The starting design was a 125-residue nanobody directed at ParE, a plasmid stabilization system protein from Myxococcia.

Target: MIHLELHPGAAQEVDAIIDWYEDQREGLGAEFLAQLRRDLQSITENPRTNPPWPGARTRALDVRRFIMERFPFVLPYVMREDLVVVLAIAHVRRRPGYWLERAKPPRRR

Starting design: DVQLVESGGGLVQPGGSLRLSCAASGRLFGLHGMGWFRQAPGKAREFVVAIEFNDTTHDAVSLEGRFTISRDNAKNTVYLQINSLRPEDTAVYYCASSIRPTLPDEPSLDEYDYWGQGTLVTVSS

Here is the predicted structure of the unmutated complex.
Amino acid sequence: MIHLELHPGAAQEVDAIIDWYEDQREGLGAEFLAQLRRDLQSITENPRTNPPWPGARTRALDVRRFIMERFPFVLPYVMREDLVVVLAIAHVRRRPGYWLERAKPPRRR
Amino acid sequence: DVQLVESGGGLVQPGGSLRLSCAASGRLFGLHGMGWFRQAPGKAREFVVAIEFNDTTHDAVSLEGRFTISRDNAKNTVYLQINSLRPEDTAVYYCASSIRPTLPDEPSLDEYDYWGQGTLVTVSS
């Protein structure tokens, strides 16, 4: 069974993106969210088939990417056994890899 | 940040059915895992059913499939259908919301971040 969670930074980005689209047109944020739900479901169905994020650091962390339908975002994620952690809802024009620190496990003692 | 309001509780006869509703606030409802719990007098709150963001459901094995969860993302509402009501189903029923889109089988109370105030279901003869 595949579990999925959003890194807190990714969750904050969803909220900000919805605000931005609602400022452009009423209901567009809801359309973005509906598409995001479908894309997240697609990741959970086949989490190991999506291509890796290019680059030495991202390959070392086994970061994979899913390109969002309809909207200009990419979803970098990692697998921890059967857990998918979505690191960001990254606009294609943002600096690649700004989310890399999110790929590290939470600190423990 | 998320408010949950349950409704639909009341007095019902054994063998009857009841549908509870939970109205949720918040724009991220469609990404949350949702659940129903119940607490009978003098007992601990216990898991009943849960639904994930993609409509995958989990139910407590001890309840033998008499409890069905569903959701309507357009209305930000979660439902609990209770069939074949028995006196031991008498409890306060709570709606709960998790910021996590997926949930373990039989989630514990700690999996949920927001809780409603509950709605009382009484099954009597």
């Amino acid at each position: 069974m595949i579990h999925l969670e959003l890194h807190p930074g990714a969750a904050q980005e969803v909220d900000a993106i919805i605000d931005w689209y609602e400022d452009q047109r009423e209901g567009l944020g809801a359309e973005f969210l509906a598409q995001l739900r479908r894309d997240l479901q697609s990741i959970t169905e086949n989490p190991r088939t999506n291509p890796p994020w290019p680059g030495a650091r991202t390959r070392a962390l086994d970061v994979r990417r899913f390109i969002m339908e309809r909207f200009p975002f990419v979803l970098p994620y990692v697998m921890r056994e059967d857990l998918v952690v979505v690191l960001a809802i990254a606009h294609v024009r943002r600096r690649p890899g700004y989310w890399l620190e999110r790929a590290k496990p939470p600190r423990r003692r | 940040d998320v408010q949950l309001v349950e409704s639909g509780g009341g007095l019902v006869q054994p063998g009857g059915s009841l549908r509870l509703s939970c109205a949720a606030s918040g724009r991220l409802f469609g990404l949350h895992g949702m659940g129903w719990f119940r607490q009978a007098p003098g007992k601990a709150r216990e898991f009943v059913v849960a639904i994930e963001f993609n409509d995958t459901t989990h139910d407590a094995v001890s309840l033998e499939g008499r409890f069905t969860i569903s959701r309507d993302n357009a209305k930000n509402t979660v439902y609990l259908q209770i069939n074949s009501l028995r006196p031991e189903d008498t409890a306060v029923y709570y709606c709960a919301s998790s910021i996590r889109p997926t949930l373990p089988d039989e989630p514990s109370l700690d999996e949920y971040d927001y809780w409603g105030q509950g709605t009382l279901v009484t099954v009597s003869s």

Residues are numbered sequentially along each chain, not by an antibody scheme. All structures and binding effects here came from a predictive model, and none from the bench.

The binder's CDR1 lay across target helices, with R27 forming salt bridges to the target's D15 and D19, and L28 and L31 covering its V14 and L33. In CDR2, F53 rested against target L40 and Q41. CDR3 followed a target strand, where binder R100 paired with E5 and binder T102 hydrogen-bonded to the L4 backbone.

Round 1 made the binder swaps R27H+H32R+P104R. R27 had bridged target D15 and D19, H32 had no lasting contact, and P104 grazed target H3. The predicted hold on the target became tighter, and this became the running best. H27 lay against target D15 and I18 and hydrogen-bonded to D19, while R104 reached target H3 and L83. R32 made no steady contact. A closer fit may have outweighed the lost salt bridges, though no swap was tested alone.

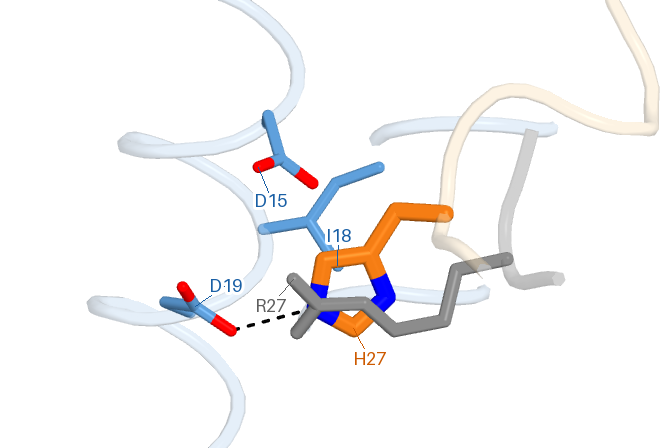
R27H beside target D15, I18 and D19, with the old side chain gray, the new one orange and target residues blue. Throughout, dashed lines are the polar contacts of just the one model drawn; a bond that most other predictions lack is treated as absent in the text.

Round 2 tried F53W+D55G+R100G. F53 had touched target L4, L40 and Q41, D55 had brushed R37, and R100 had leaned on E5. The prediction was a far worse binder. W53 added contact with target R37, but G55 touched nothing, G100 hardly reached the strand, and binder N54 lost its hydrogen bond to target Q41. Two new glycines may have left the loops too flexible.

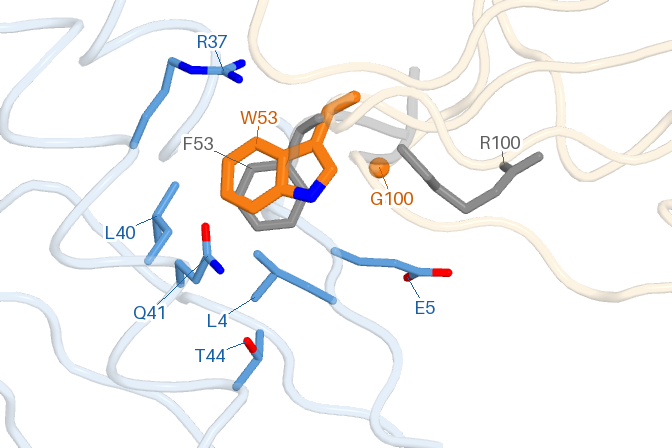
F53W and R100G with target L4, E5, R37, L40 and Q41.

Round 3 was H27R+F53S+P101M. H27 had sat by target D15, I18 and D19, F53 against L4, L40 and Q41, and P101 on L4. This form was modelled to perform far worse than the running best. R27 regained the salt bridge to target D19 and M101 reached L40, but S53 kept only a backbone hydrogen bond to R37. Losing the ring that covered the target's leucines was a likely cost.

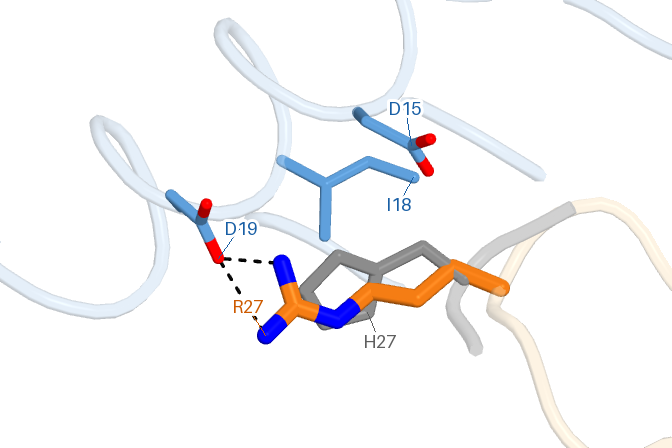
H27R with target D15, I18 and D19.

Round 4 combined F53L+R100Y+L103F, replacing the ring on target L4 and L40, the arginine beside E5, and a leucine at the fringe of H3. The computed grip was much looser, and the model could not place the binder reliably. Leucine may have underfilled the ring's site, and tyrosine offered no charge to target E5.

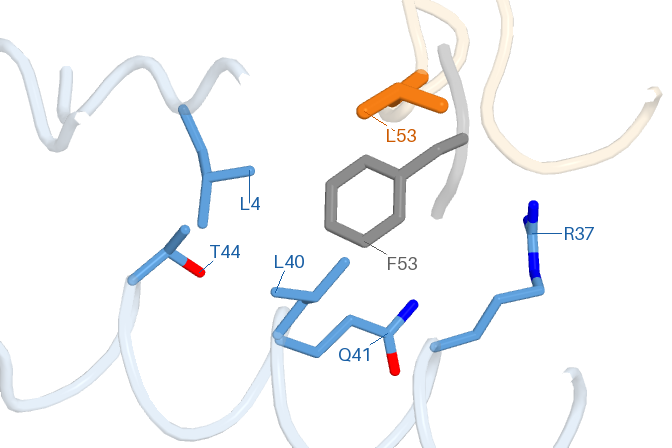
F53L with target L4, R37, L40 and Q41.

In round 5, F53W+P101W+R104D changed two residues touching target L4 and the arginine against H3 and L83. The result was a much poorer predicted binder, with no trustworthy placement. Two tryptophans might have crowded each other around target L4, or the charge reversal might have been unwelcome.

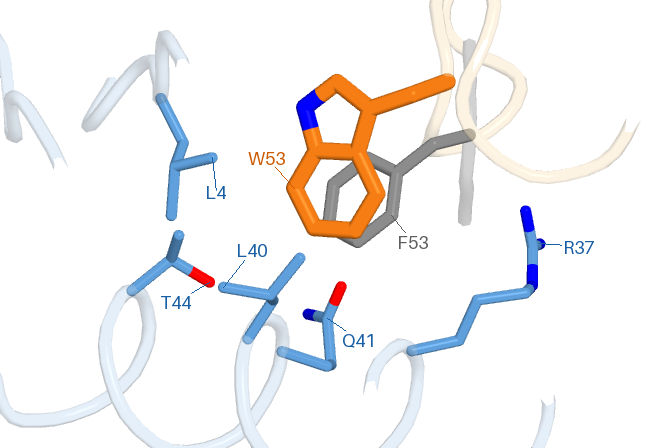
F53W with target L4, R37, L40 and Q41.

Round 6 brought L28V+P101V+R104P. L28 had covered target A11 and V14, P101 had met L4, and R104 had met H3 and L83. The variant was expected to fare far worse than the running best, and its position was uncertain. Valine stays greasy but is shorter than leucine, so V28 perhaps fell short of the helix.

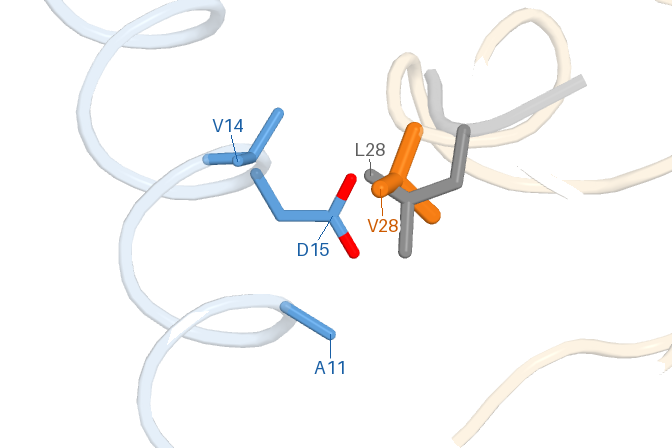
L28V with target A11, V14 and D15.

Round 7 tested F53W+H58Y+I99A+E106Y. Only F53, against target L4, L40 and Q41, had been in steady contact. The modelled hold tightened, and all four swaps entered the running best. W53 kept those partners and added target R37, which also gained a salt bridge from binder D55. Y58 just skimmed target M1, while A99 and Y106 stayed clear. The broader ring plausibly helped, but its presence in rounds 2 and 5 showed that it could not guarantee a gain.

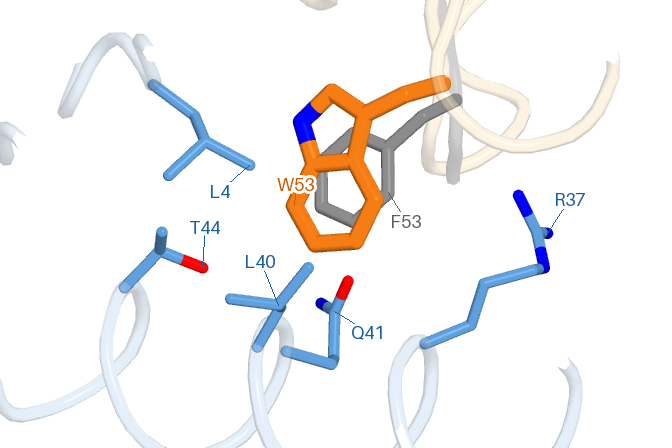
F53W with target L4, R37, L40, Q41 and T44.

Round 8 applied H27N+L28H+L31I. H27 had engaged target D15, I18 and D19, L28 had covered A11 and V14, and L31 had touched L6, V14 and L33. Predicted binding was far weaker. H28 took over the old partners of H27, N27 only brushed target D15, and I31 lost target L33. New salt bridges from binder R32 and R104 apparently could not repay the lost hydrophobic cover.

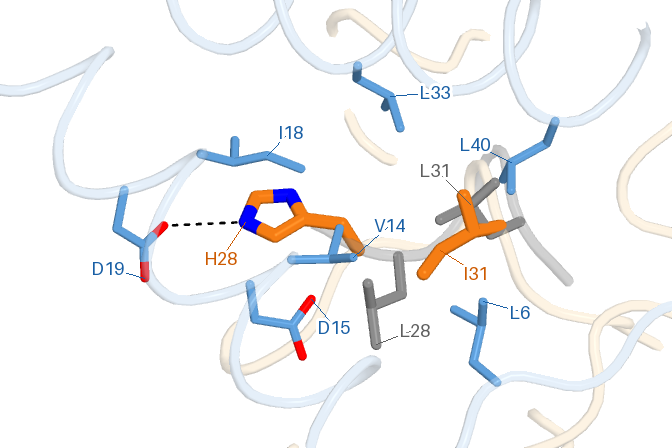
L31I and L28H with target L6, V14, D15, I18, D19 and L33.

Round 9 was W53F+Y58H+D105G+Y106E. W53 had spanned target L4, R37, L40 and Q41, Y58 had skimmed M1, and the other two had no regular partner. This form performed worse than the running best in the model. F53 no longer lay against target R37, and binder D55 lost its bridge there, although R100 gained one to target E5. That fitted a benefit from the larger ring without isolating it.

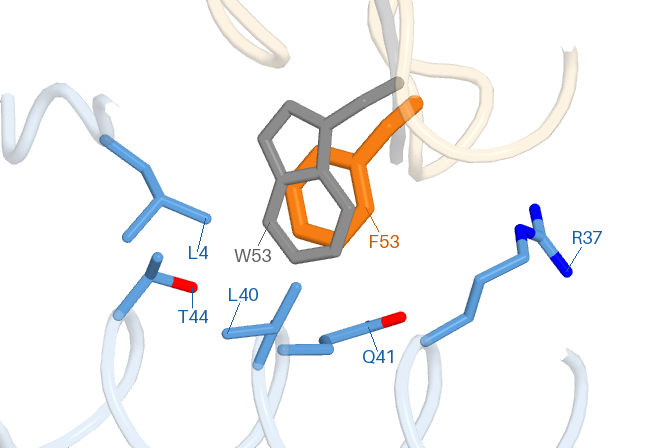
W53F with target L4, R37, L40 and Q41.

Round 10 introduced L28N+D55N+T102S+R104L. L28 had rested on target A11 and V14, D55 had paired with R37, and T102 and R104 had touched H3. The computed hold loosened greatly. S102 and L104 still met target H3, but N55 dropped the salt bridge, and N28 left the hydrophobic patch to hydrogen-bond with target D15. As in round 8, a polar residue at binder position 28 seemed a poor trade.

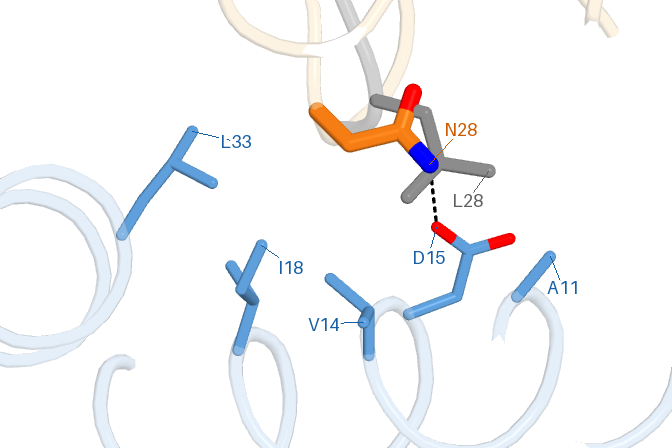
L28N with target A11, V14 and D15.

Round 11 tried W53Y+D55V+Y58I+R104Y, altering the ring over target L4 and L40, the partner of R37, and contacts at M1 and H3. The model gave a far worse binder that it could not dock with confidence. Tyrosine's hydroxyl may have suited the leucine surface poorly, but there were no dependable contacts to check.

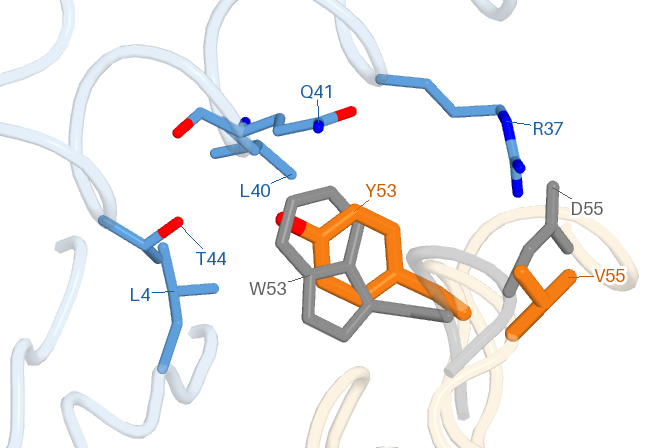
W53Y and D55V with target L4, R37, L40 and Q41.

Round 12 made G33A+D55G+P107D. D55 had formed a salt bridge with target R37, while binder G33 and P107 had no persistent contact. This form was predicted to outperform the running best and replaced it. None of the new residues steadily touched the target. Elsewhere, binder R100 bridged to target E5, T102 added contacts with H3 and L4, and binder R71 no longer sat near the like-charged target R37. The loops may have settled differently, and the D55 bridge was evidently dispensable.

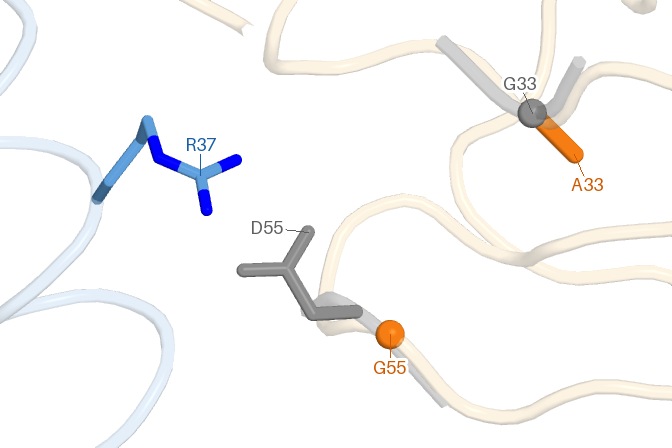
D55G and G33A, with target R37.

Round 13 was H27R+W53F+Y58H. H27 had met target D15, I18 and D19, W53 had lain across L4, R37, L40 and Q41, and Y58 had been free. The expected grip was far looser. R27 restored both salt bridges, but F53 lost its side-chain contact with target R37, and T102 lost its hydrogen bond to target H3. Salt bridges on an exposed helix may be worth little, since water competes for the charges.

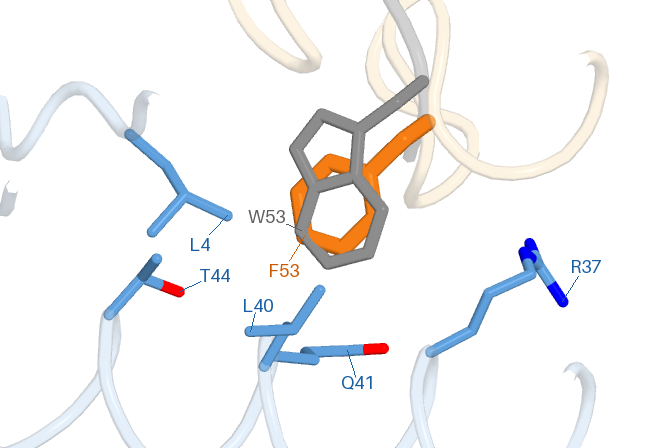
W53F with target L4, R37, L40 and Q41.

Round 14 used R100P+T102K+L103E. R100 had paired with target E5, T102 had hydrogen-bonded to H3 and the L4 backbone, and L103 had grazed H3. A much worse binder was predicted, with no credible binding position. Proline removed the charge and lysine removed the short hydroxyl side chain, which probably undid the attachment to the strand.

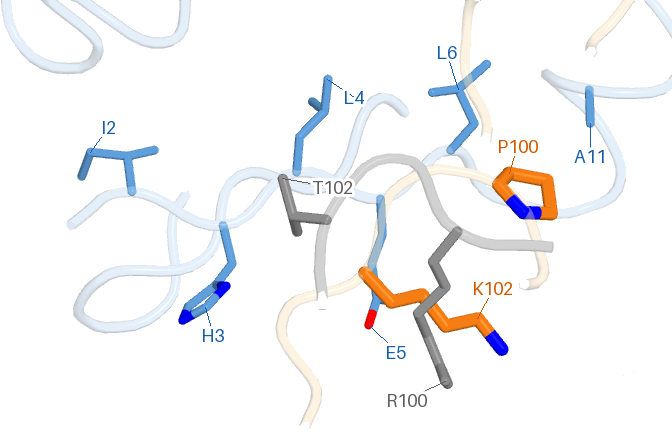
T102K and R100P overlaid on the earlier design's pose, with target H3, L4 and E5.

Round 15 tested G30S+L31I+P101L. The G30 backbone had hydrogen-bonded to target R37, L31 had covered V14 and L33, and P101 had touched L4. Its modelled performance fell far below the running best. S30 kept the hydrogen bond and L101 added contacts along the strand, but I31 gave up target V14 and L33 for R37. Isoleucine branches closer to the backbone and, as in round 8, seemed unable to reach where leucine had.

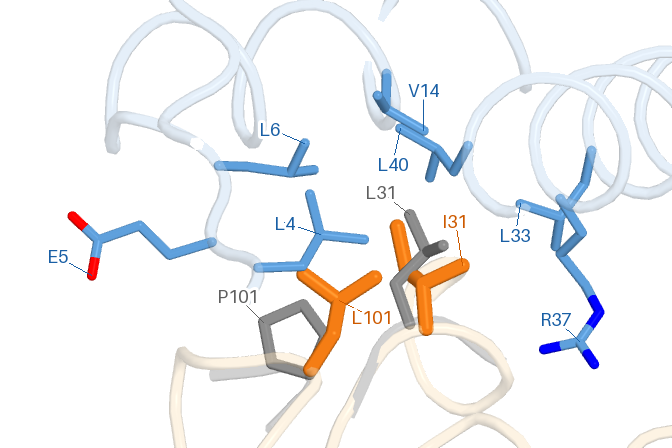
L31I and P101L with target L4, E5, V14, L33 and R37.

Round 16 combined H27N+L28Y+W53K+R100Y, replacing the binder's partners for target D19, V14, L40 and E5, respectively. The predicted hold was much weaker, and no reliable arrangement emerged. Lysine would have put a positive charge by the target's leucines and R37, a likely mismatch, though the other swaps could also have contributed.

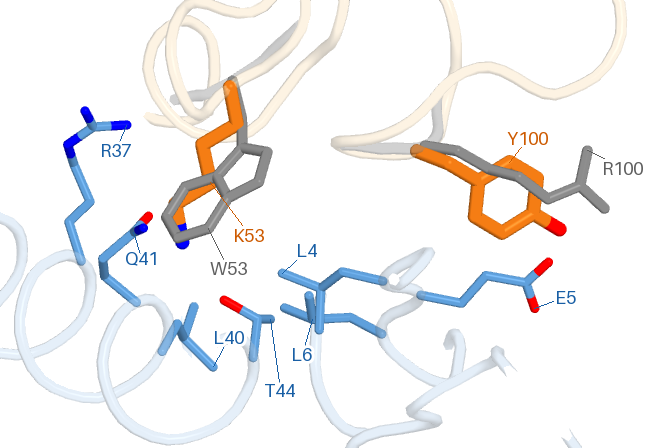
W53K and R100Y overlaid on the earlier design's pose, with target L4, E5, R37, L40 and Q41.

Round 17 was G30A+L31F+Y58F+T102S. G30 had bonded to target R37, L31 had covered V14 and L33, Y58 had been free, and T102 had held H3 and L4. The computation gave a worse binder. F31 spread over target L6, L33, L36, R37 and L40 but left V14. Binder W53 lost contact with target R37, and S102 lost the hydrogen bond to H3. The new ring may have gained its contacts at its neighbors' expense.

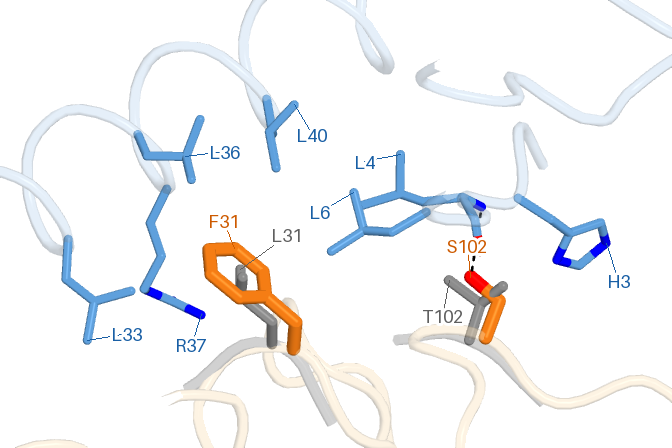
L31F and T102S with target H3, L4, L6, L33, L36, R37 and L40.

Round 18 tried G30I+Y58W+L103E. G30 had bonded through its backbone to target R37, Y58 had no steady partner, and L103 had brushed H3. This form was predicted to do far worse than the running best, and its placement was unresolved. Isoleucine may have been too bulky so close to the target helix.

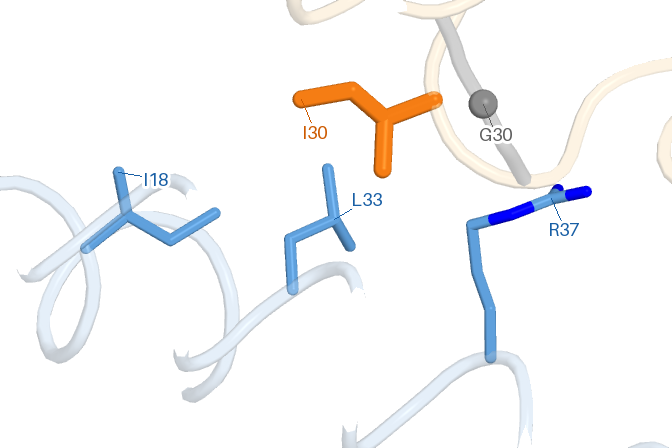
G30I overlaid on the earlier design's pose, with target I18, L33 and R37.

The best design overall came from round 12 and carried R27H+H32R+G33A+F53W+D55G+H58Y+I99A+P104R+E106Y+P107D. It was predicted to bind far better than the start, with a confidently modelled interface.

Final design: DVQLVESGGGLVQPGGSLRLSCAASGHLFGLRAMGWFRQAPGKAREFVVAIEWNGTTYDAVSLEGRFTISRDNAKNTVYLQINSLRPEDTAVYYCASSARPTLRDYDSLDEYDYWGQGTLVTVSS

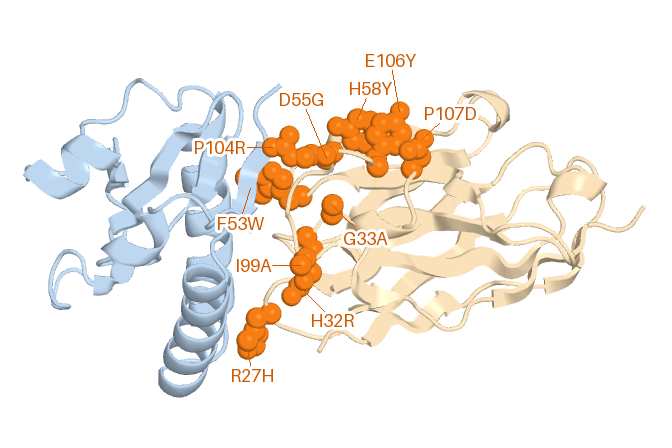
The final complex, with the target pale blue, the binder pale orange and side chains that differ from the start as orange spheres.

The predictions favored a binder that covered the target's hydrophobic helical surface while holding the neighboring strand, although every preference was inferred from grouped swaps. On the helices, that meant leucines at binder positions 28 and 31 over target A11, V14 and L33, and tryptophan at 53 across target L4, R37, L40 and Q41. Histidine at binder position 27 suited target D15, I18 and D19, and glycine at 30 sat close to target R37. Along the strand, the favored binder residues were a positive R100 for target E5, a compact P101 on L4, T102 with its hydroxyl by H3 and the L4 backbone, and R104 against H3.

The predictions argued against polar residues at binder position 28, isoleucine at 31, small or charged residues at 53, added bulk at 30 or 101, and removing the charge at 100. Extra salt bridges or wider contact did not rescue variants that gave up the close hydrophobic fit.